Target, phage tail protein: MTRTKASQVTKDLIERLGEIRPDNGYLTDIKRVYGPTERVNDTDPKPYLLVRPANDSRTGAAKTQAGRVRLFEIEARFGKSNGEEELDEIHVDVLRALGFGHEAEDRKFPGLIEDEDQAIQEFAAEGRNYHSTTITIGVFYVETYN

Starting minibinder: SEEEVEKFAKMSKEEKRKRVDELIARGEKAIKEGKFDAEVYEQLIEFSKVMNQSYLHDKHRELIKLQMANN

Predicted starting complex, target first:
């Protein structure tokens, strides 16, 4: 139970991504999904997801309501012992969790407006002890201001 | 309302599509008039939560993109 639709969308997204586990038919064994204000410790088990809003913009307005699109960055982090293949697998798993594909058709995330997203992969190097991929998606919602 | 969502979930495939088409047409009319009909989007979001409605999701996404293009 949240006070705003924006907070509810974020909460729902985190819960949906929490379904990414092998016993639910996914390729990746995600240890945890972190929200925007949660602290991530270096010792926390990998792989994990970080969910953060990147941008939120208005698409239309009435007297006391506005349509809005919130962009989210979903970052997956893997330890250095994992290969590039796991980054591709989590990209597939995230899209499946949000309802892409036939077998996930009945699980489409409400308000999702991005059929194809951007994925940016970064690999371990000096100063970075993990591999990551960051997937950007957008979610539409209606907020009330009265 | 929860009652409207439950009724939608029990509709036949054809009834669901007709209901979605009516909402989409209402939303499109509002966009042509330079308005934002919040109720249309709220109902489509609530209906999408009852699942198994790819037609609904596709139409809803298309309407949102049209609204964004006219923002």
């Amino acid at each position: 139970m949240t006070r705003t639709k924006a907070s509810q969308v974020t909460k729902d997204l985190i819960e949906r991504l929490g379904e990414i586990r092998p016993d639910n038919g996914y390729l990746t064994d995600i240890k945890r999904v972190y929200g925007p204000t949660e602290r991530v410790n270096d010792t926390d088990p990998k792989p994990y997801l970080l969910v953060r809003p990147a941008n939120d913009s208005r698409t239309g307005a009435a007297k006391t309501q506005a349509g809005r699109v919130r962009l989210f960055e979903i970052e997956a982090r893997f330890g250095k012992s994992n290969g590039e293949e796991e980054l591709d697998e989590i990209h597939v798993d995230v899209l499946r969790a949000l309802g892409f594909g036939h077998e996930a058709e009945d699980r489409k995330f409400p308000g999702l407006i991005e059929d194809e997203d951007q994925a940016i992969q970064e690999f371990a190097a000096e100063g970075r002890n993990y591999h990551s991929t960051t997937i950007t998606i957008g979610v539409f919602y209606v907020e009330t201001y009265n | 309302s929860e009652e409207e969502v439950e009724k939608f979930a029990k509709m036949s495939k054809e009834e669901k599509r007709k209901r979605v088409d009516e909402l989409i047409a209402r939303g499109e009319k509002a966009i042509k008039e330079g308005k934002f009909d919040a109720e249309v989007y709220e109902q489509l979001i609530e209906f999408s939560k009852v699942m198994n409605q790819s037609y609904l999701h596709d139409k809803h996404r298309e309407l949102i993109k049209l609204q964004m293009a006219n923002n």

All structures and binding effects described here were computed, not measured.

## Variant 1: position 54

Changing binder serine 54 to aspartate had essentially no effect on predicted binding. Ser54, in helix 4, had only grazed target Glu105, whereas Asp54 formed a salt bridge with target Lys108. Binder Asn52 and His57 also gained packing on target Arg107 and Leu112, respectively. The added contacts brought no net advantage, and the starting design was kept.

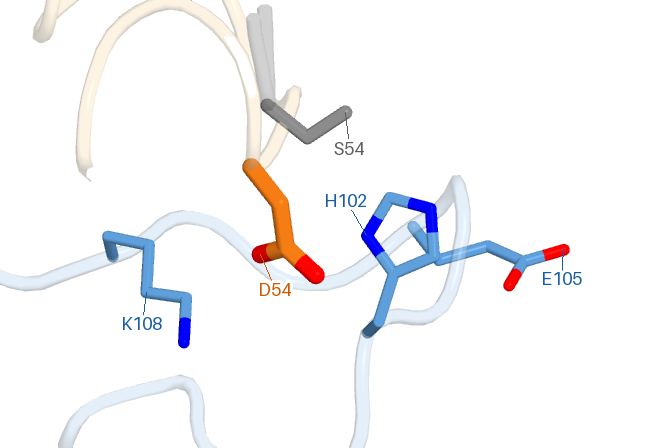
Serine 54 to aspartate near target His102, Glu105 and Lys108, with the old side chain gray, the new one orange and target residues blue. Dashes in these pictures mark polar contacts in a single prediction; a bond that most other predictions lack is treated as absent in the text.

## Variant 2: position 36

With phenylalanine 36 changed to methionine, the binder was predicted to interact more weakly than the starting design. The ring of this loop residue had covered target Gly60, Ala61, Ala66, Gly67 and Phe140, and the variant could not be placed reliably. A flat, rigid ring probably suited this surface of mostly small residues better than a flexible chain.

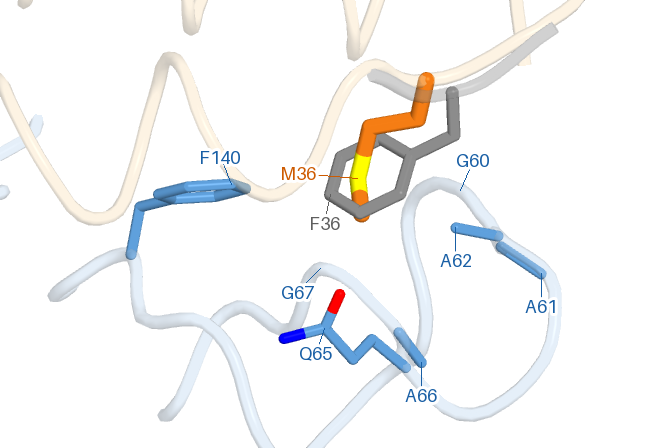
Phenylalanine 36 to methionine near target Gly60, Ala61, Ala66, Gly67 and Phe140.

## Variant 3: position 51

Calculations indicated that changing methionine 51 to aspartate was neutral toward complex formation. Met51, in a binder loop, had only brushed target Asp106, and Asp51 made no lasting contact, so there was apparently little to lose. The change was not kept.

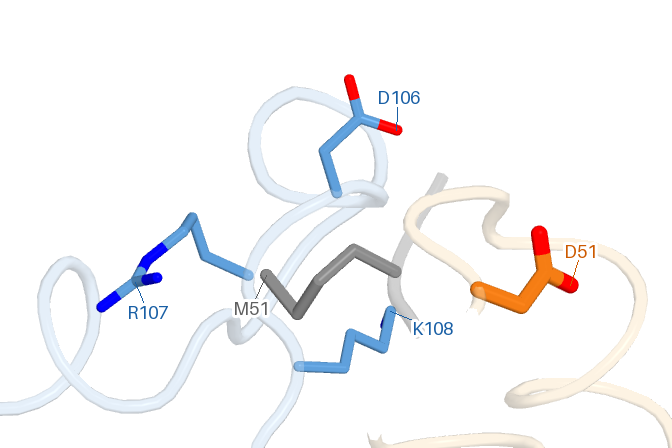
Methionine 51 to aspartate near target Asp106, Arg107 and Lys108.

## Variant 4: positions 9 and 61

Against the starting design, the variant combining alanine 9 to glutamate with arginine 61 to lysine tied on predicted affinity. Position 9, in helix 1, had no stable target contact with either residue. In helix 4, Lys61 rested on target Ile113 as arginine had, and preserved the positive charge. Neither change was retained.

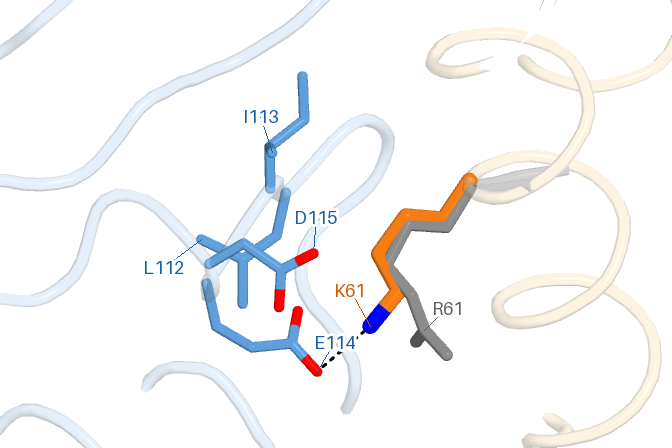
Arginine 61 to lysine near target Leu112, Ile113, Glu114 and Asp115.

## Variant 5: positions 41 and 42

Tyrosine 41 to tryptophan and glutamate 42 to phenylalanine, both in binder helix 3, together weakened modelled binding. Tyr41 had lain against target Phe140, while Glu42 had hydrogen-bonded to target Gln65 and touched target Val142. The new complex had no dependable arrangement. Added bulk or phenylalanine's inability to make that hydrogen bond may have been responsible.

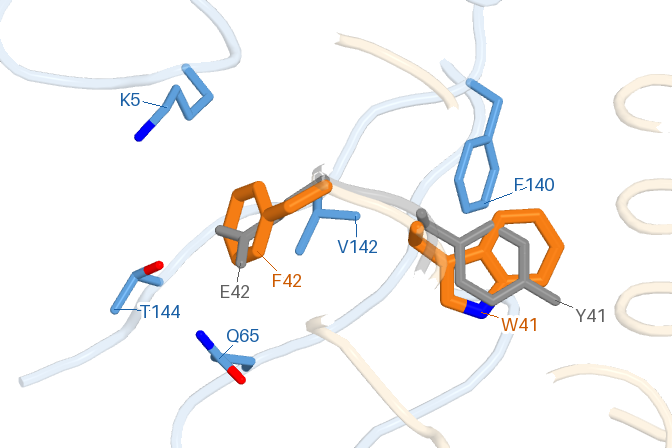
Tyrosine 41 to tryptophan and glutamate 42 to phenylalanine near target Gln65, Phe140 and Val142.

## Variant 6: position 52

Changing asparagine 52 to threonine had no appreciable effect on computed binding. The binder's loop asparagine had packed against target Asp106, whereas threonine only skimmed target Ala104 and Asp106. That packing seemed to contribute little, and the starting design stayed.

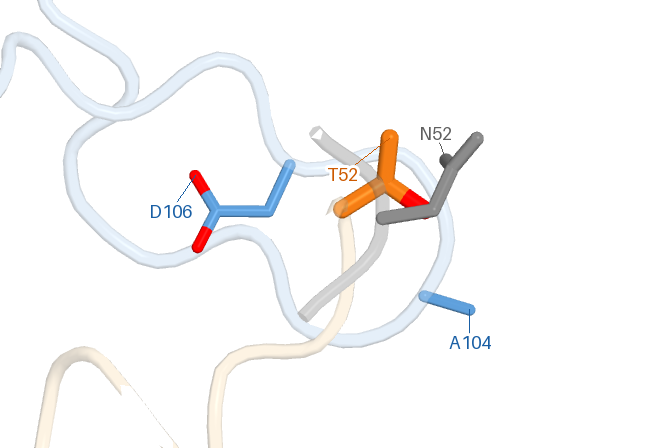
Asparagine 52 to threonine near target Ala104 and Asp106.

## Variant 7: positions 48 and 68

Carrying serine 48 to methionine and methionine 68 to tyrosine, the binder formed a weaker predicted interaction than the starting design. Ser48, in helix 3, had just reached target Pro110, and Met68, in helix 4, had rested on target Thr59. The variant's placement was uncertain. Either larger side chain could have crowded the interface, but neither was tested alone.

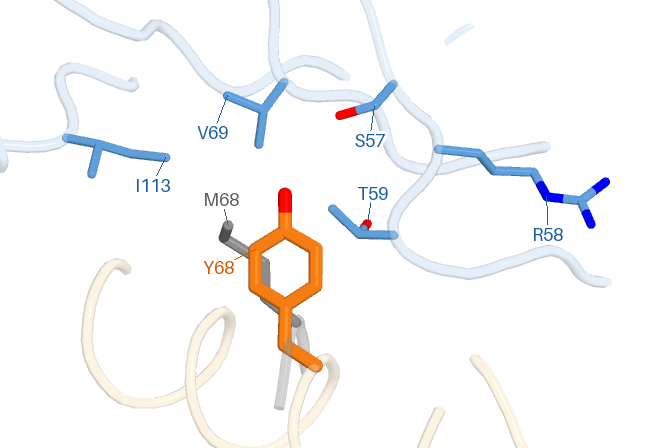
Methionine 68 to tyrosine near target Arg58, Thr59, Val69 and Ile113.

## Variant 8: position 67

In the calculations, changing glutamine 67 to tryptophan was neutral toward complex formation. Gln67, in helix 4, had scarcely met target Thr59. Tryptophan hydrogen-bonded to that residue's backbone and covered target Thr59 and Gly60, but binder Asn71 lost its own packing on the same threonine. Gain and loss may have cancelled, and the change was dropped.

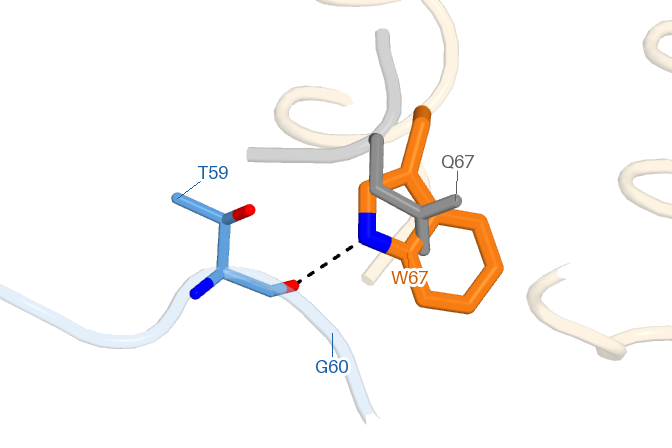
Glutamine 67 to tryptophan near target Thr59 and Gly60.

## Variant 9: position 61

The arginine 61 to isoleucine variant tied with the starting design on predicted affinity. Isoleucine packed against target Ile113, as arginine and lysine had, suggesting that nonpolar contact sufficed here without a positive charge. The binder kept Arg61.

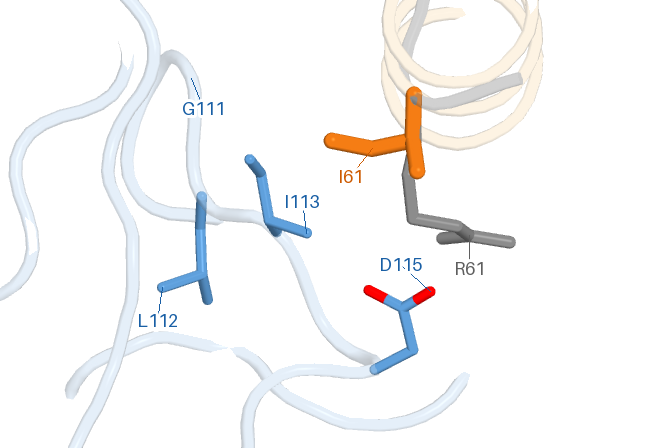
Arginine 61 to isoleucine near target Gly111, Leu112, Ile113 and Asp115.

## Variant 10: position 51

In the binder loop after helix 3, changing methionine 51 to asparagine strengthened predicted binding. Asn51 gave up methionine's faint contact with target Asp106 and found no steady partner, while binder His57 gained packing on target Leu112. That packing had also appeared in variant 1 without benefit, so the contacts did not readily explain the gain. This became the best design so far, and Asn51 was carried forward.

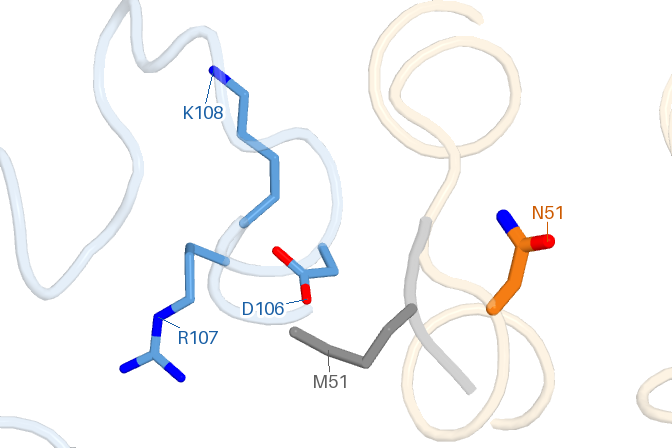
Methionine 51 to asparagine near target Asp106, Arg107 and Lys108.

## Variant 11: position 52

Changing asparagine 52 to histidine was unfavorable for modelled binding relative to the best design so far. Binder Asn52 had packed only against target Asp106. Histidine spread across target Glu105, Asp106 and Arg107 and added a backbone-to-backbone hydrogen bond with the glutamate. These richer contacts left the loss unexplained.

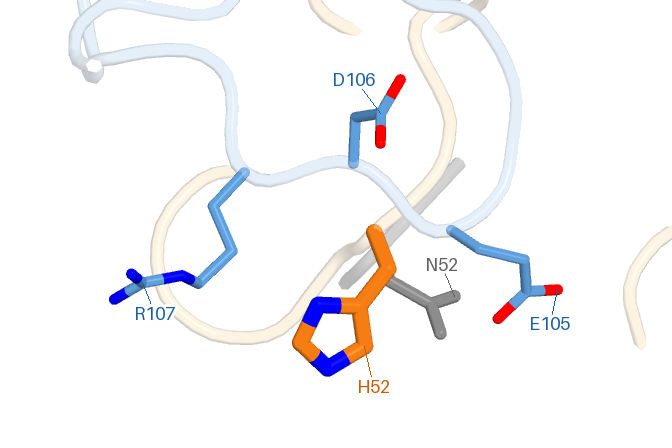
Asparagine 52 to histidine near target Glu105, Asp106 and Arg107.

## Variant 12: positions 52 and 65

With asparagine 52 changed to histidine and lysine 65 to arginine, the binder's predicted interaction was probably weaker than that of the best design so far. His52 stayed against target Asp106. In helix 4, Arg65 preserved lysine's salt bridge to target Asp115 and added packing there, but binder His57 lost its packing on target Leu112. Histidine alone had been unfavorable, so it may have accounted for any decline. Neither change was kept.

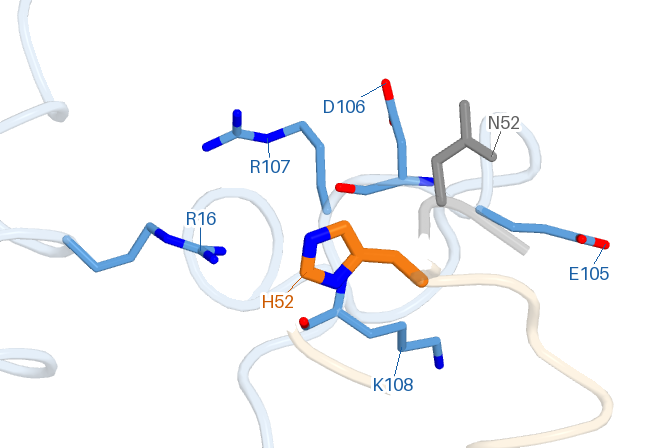
Asparagine 52 to histidine near target Glu105, Asp106, Arg107 and Lys108.

## Variant 13: positions 42 and 61

Calculations indicated that glutamate 42 to valine together with arginine 61 to tyrosine strongly disfavored complex formation. In the best design so far, binder Glu42 hydrogen-bonded to target Gln65, and binder Arg61 formed a salt bridge with target Glu114. No convincing binding arrangement emerged for the variant. Neither replacement could reproduce its predecessor's polar interaction, a plausible cause, though their shares were unknown.

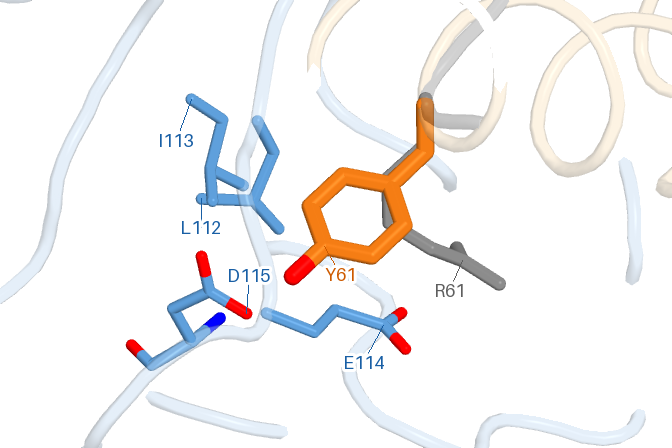
Arginine 61 to tyrosine, with the variant laid onto the earlier design's pose, near target Ile113, Glu114 and Asp115.

## Variant 14: position 42

Against the best design so far, the glutamate 42 to aspartate variant lost on predicted affinity. Aspartate kept the charge, the hydrogen bond to target Gln65 and the packing on target Val142. The contacts therefore showed no cause, although a side chain one carbon shorter may have reached the same partners with poorer geometry.

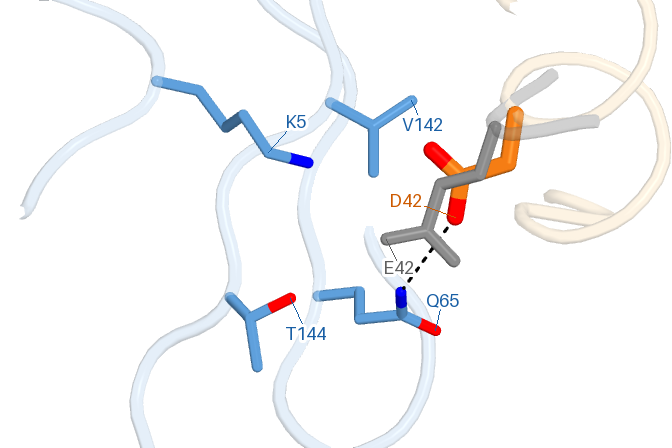
Glutamate 42 to aspartate near target Lys5, Gln65, Val142 and Thr144.

## Variant 15: positions 41 and 67

Tyrosine 41 to isoleucine in helix 3, paired with glutamine 67 to alanine in helix 4, greatly weakened computed binding. The original binder residues had packed against target Phe140 and Thr59, respectively, and the variant could not be positioned with confidence. Losing the contact between aromatic rings was one possible cause, but trimming position 67 could also have mattered.

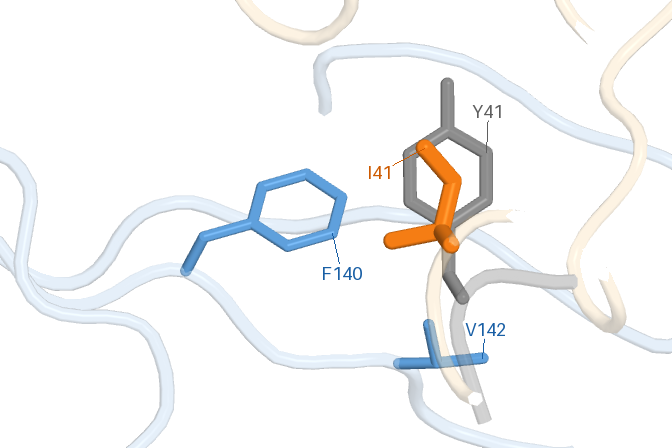
Tyrosine 41 to isoleucine near target Phe140 and Val142.

## Variant 16: positions 45 and 53

Changing isoleucine 45 to leucine and glutamine 53 to isoleucine was highly favorable for predicted binding. In helix 3 of the best design so far, Ile45 had packed only against target Phe140, whereas Leu45 also reached target Pro110 and Tyr141. Binder loop position 53 traded a glancing contact with target Glu105 for one with target Asp106, and binder Phe36 lost its packing on target Phe140.

Leucine branches farther from the backbone than isoleucine and may have fitted this hydrophobic patch better, but no variant separated the two changes. Both were carried forward.

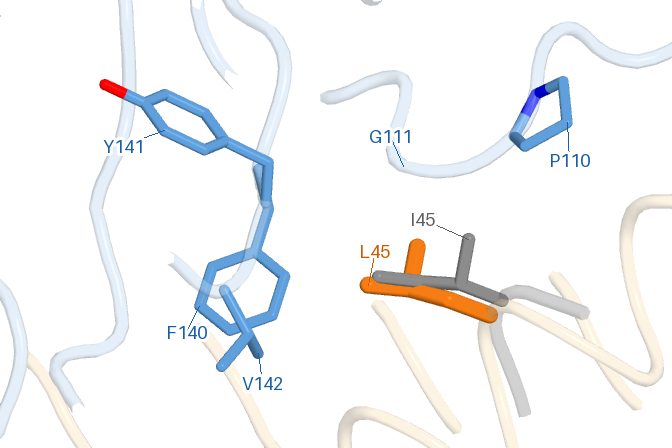
Isoleucine 45 to leucine near target Pro110, Phe140 and Tyr141.

## Variant 17: positions 38 and 42

Carrying alanine 38 to serine and glutamate 42 to glutamine, the binder was predicted to interact far more weakly than the best design so far. In helix 3, Ser38 lost alanine's packing on target Gln65. Gln42 lost glutamate's contacts with target Gln65 and Val142 and only brushed target Ala62 and Lys63. This part of the helix appeared to have slipped from its site, though neither change could be blamed alone.

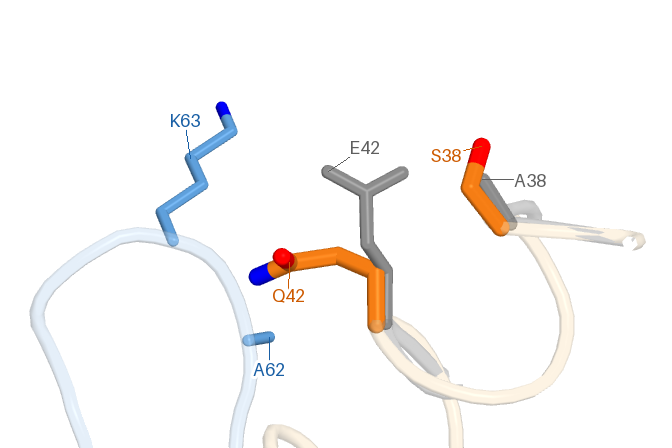
Alanine 38 to serine and glutamate 42 to glutamine, with the old binder laid onto the new pose, near target Ala62 and Lys63.

## Variant 18: position 57

By calculation, changing histidine 57 to arginine strongly disfavored complex formation. His57, in helix 4, had nestled against target Lys108 and Leu112 and hydrogen-bonded to target Glu114. Arginine kept only the lysine contact, bringing two positive charges together, and binder Ser48 lost its packing on target Pro110. Repulsion and the lost contacts probably both contributed.

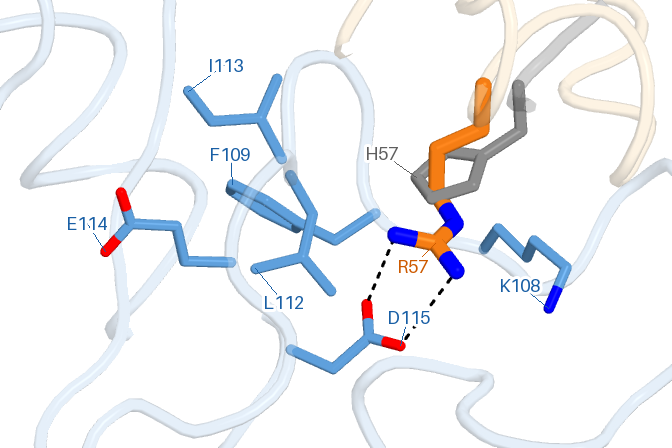
Histidine 57 to arginine near target Lys108, Leu112 and Glu114.

## Variant 19: position 48

In binder helix 3, changing serine 48 to glutamine strengthened predicted binding over the best design so far. Glutamine kept the packing on target Pro110 and added a hydrogen bond to the backbone of target Gly111, presumably thanks to its longer reach.

Elsewhere, binder His57 gained a hydrogen bond to the backbone of target Leu112, and binder His60 and Ile64 gained packing on target Phe140 and Ile113, respectively. Binder Lys65 lost its salt bridge to target Asp115. The change was kept.

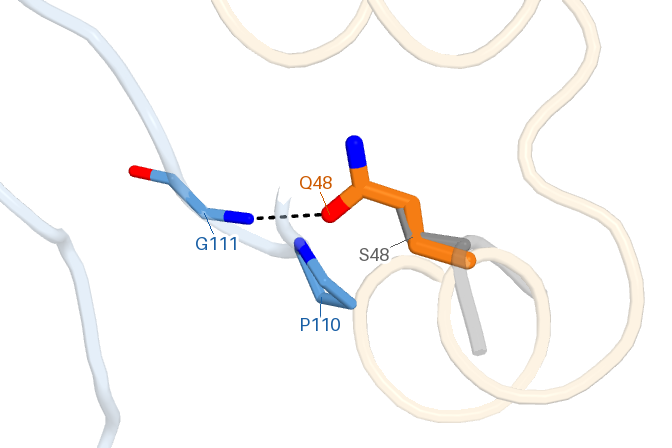
Serine 48 to glutamine near target Pro110 and Gly111.

## The resulting design

Variant 19 was the best overall, combining methionine 51 to asparagine, isoleucine 45 to leucine, glutamine 53 to isoleucine and serine 48 to glutamine. Its predicted binding was far better than that of the start, and its interface was modelled with confidence.

Final sequence: SEEEVEKFAKMSKEEKRKRVDELIARGEKAIKEGKFDAEVYEQLLEFQKVNNISYLHDKHRELIKLQMANN

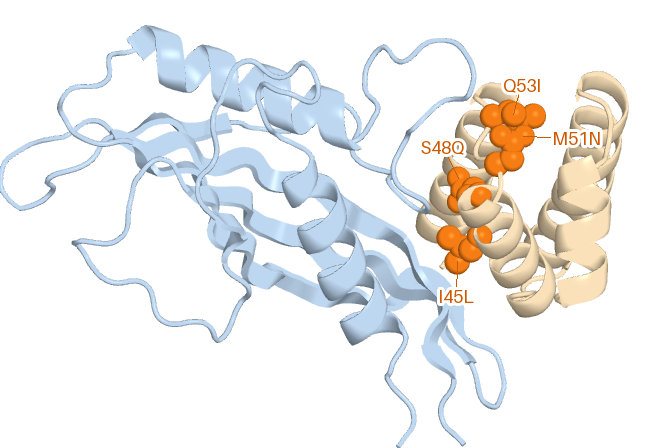
The whole final complex, with the target pale blue, the binder pale orange and side chains that differ from the start as orange spheres.

## What the predictions favored

The predictions favored hydrophobic packing around target Phe140, supplied by binder Tyr41, Leu45 and Ile64, with His60 alongside. Leu45 was tested only together with Ile53. Nearby, an aromatic ring at binder position 36 suited the target's glycine- and alanine-rich surface, while binder Met68 and Asn71 covered target Thr59.

Among the binder's polar residues, the predictions favored glutamate at 42 for target Gln65, glutamine at 48 for the backbone of target Gly111, and histidine at 57 beside target Lys108 and Leu112. Asparagine was preferred at binder position 51 despite having no steady contact. Binder position 61 accepted arginine, lysine or isoleucine against target Ile113.

The binder substitutions to avoid, on these predictions, were methionine at 36, aspartate at 42, histidine at 52 and especially arginine at 57, next to the target's lysine. Every variant that replaced binder Tyr41 or Glu42 fared worse, although most carried two changes. Extra contacts from binder positions 52, 54 and 67 did not in themselves improve predicted binding.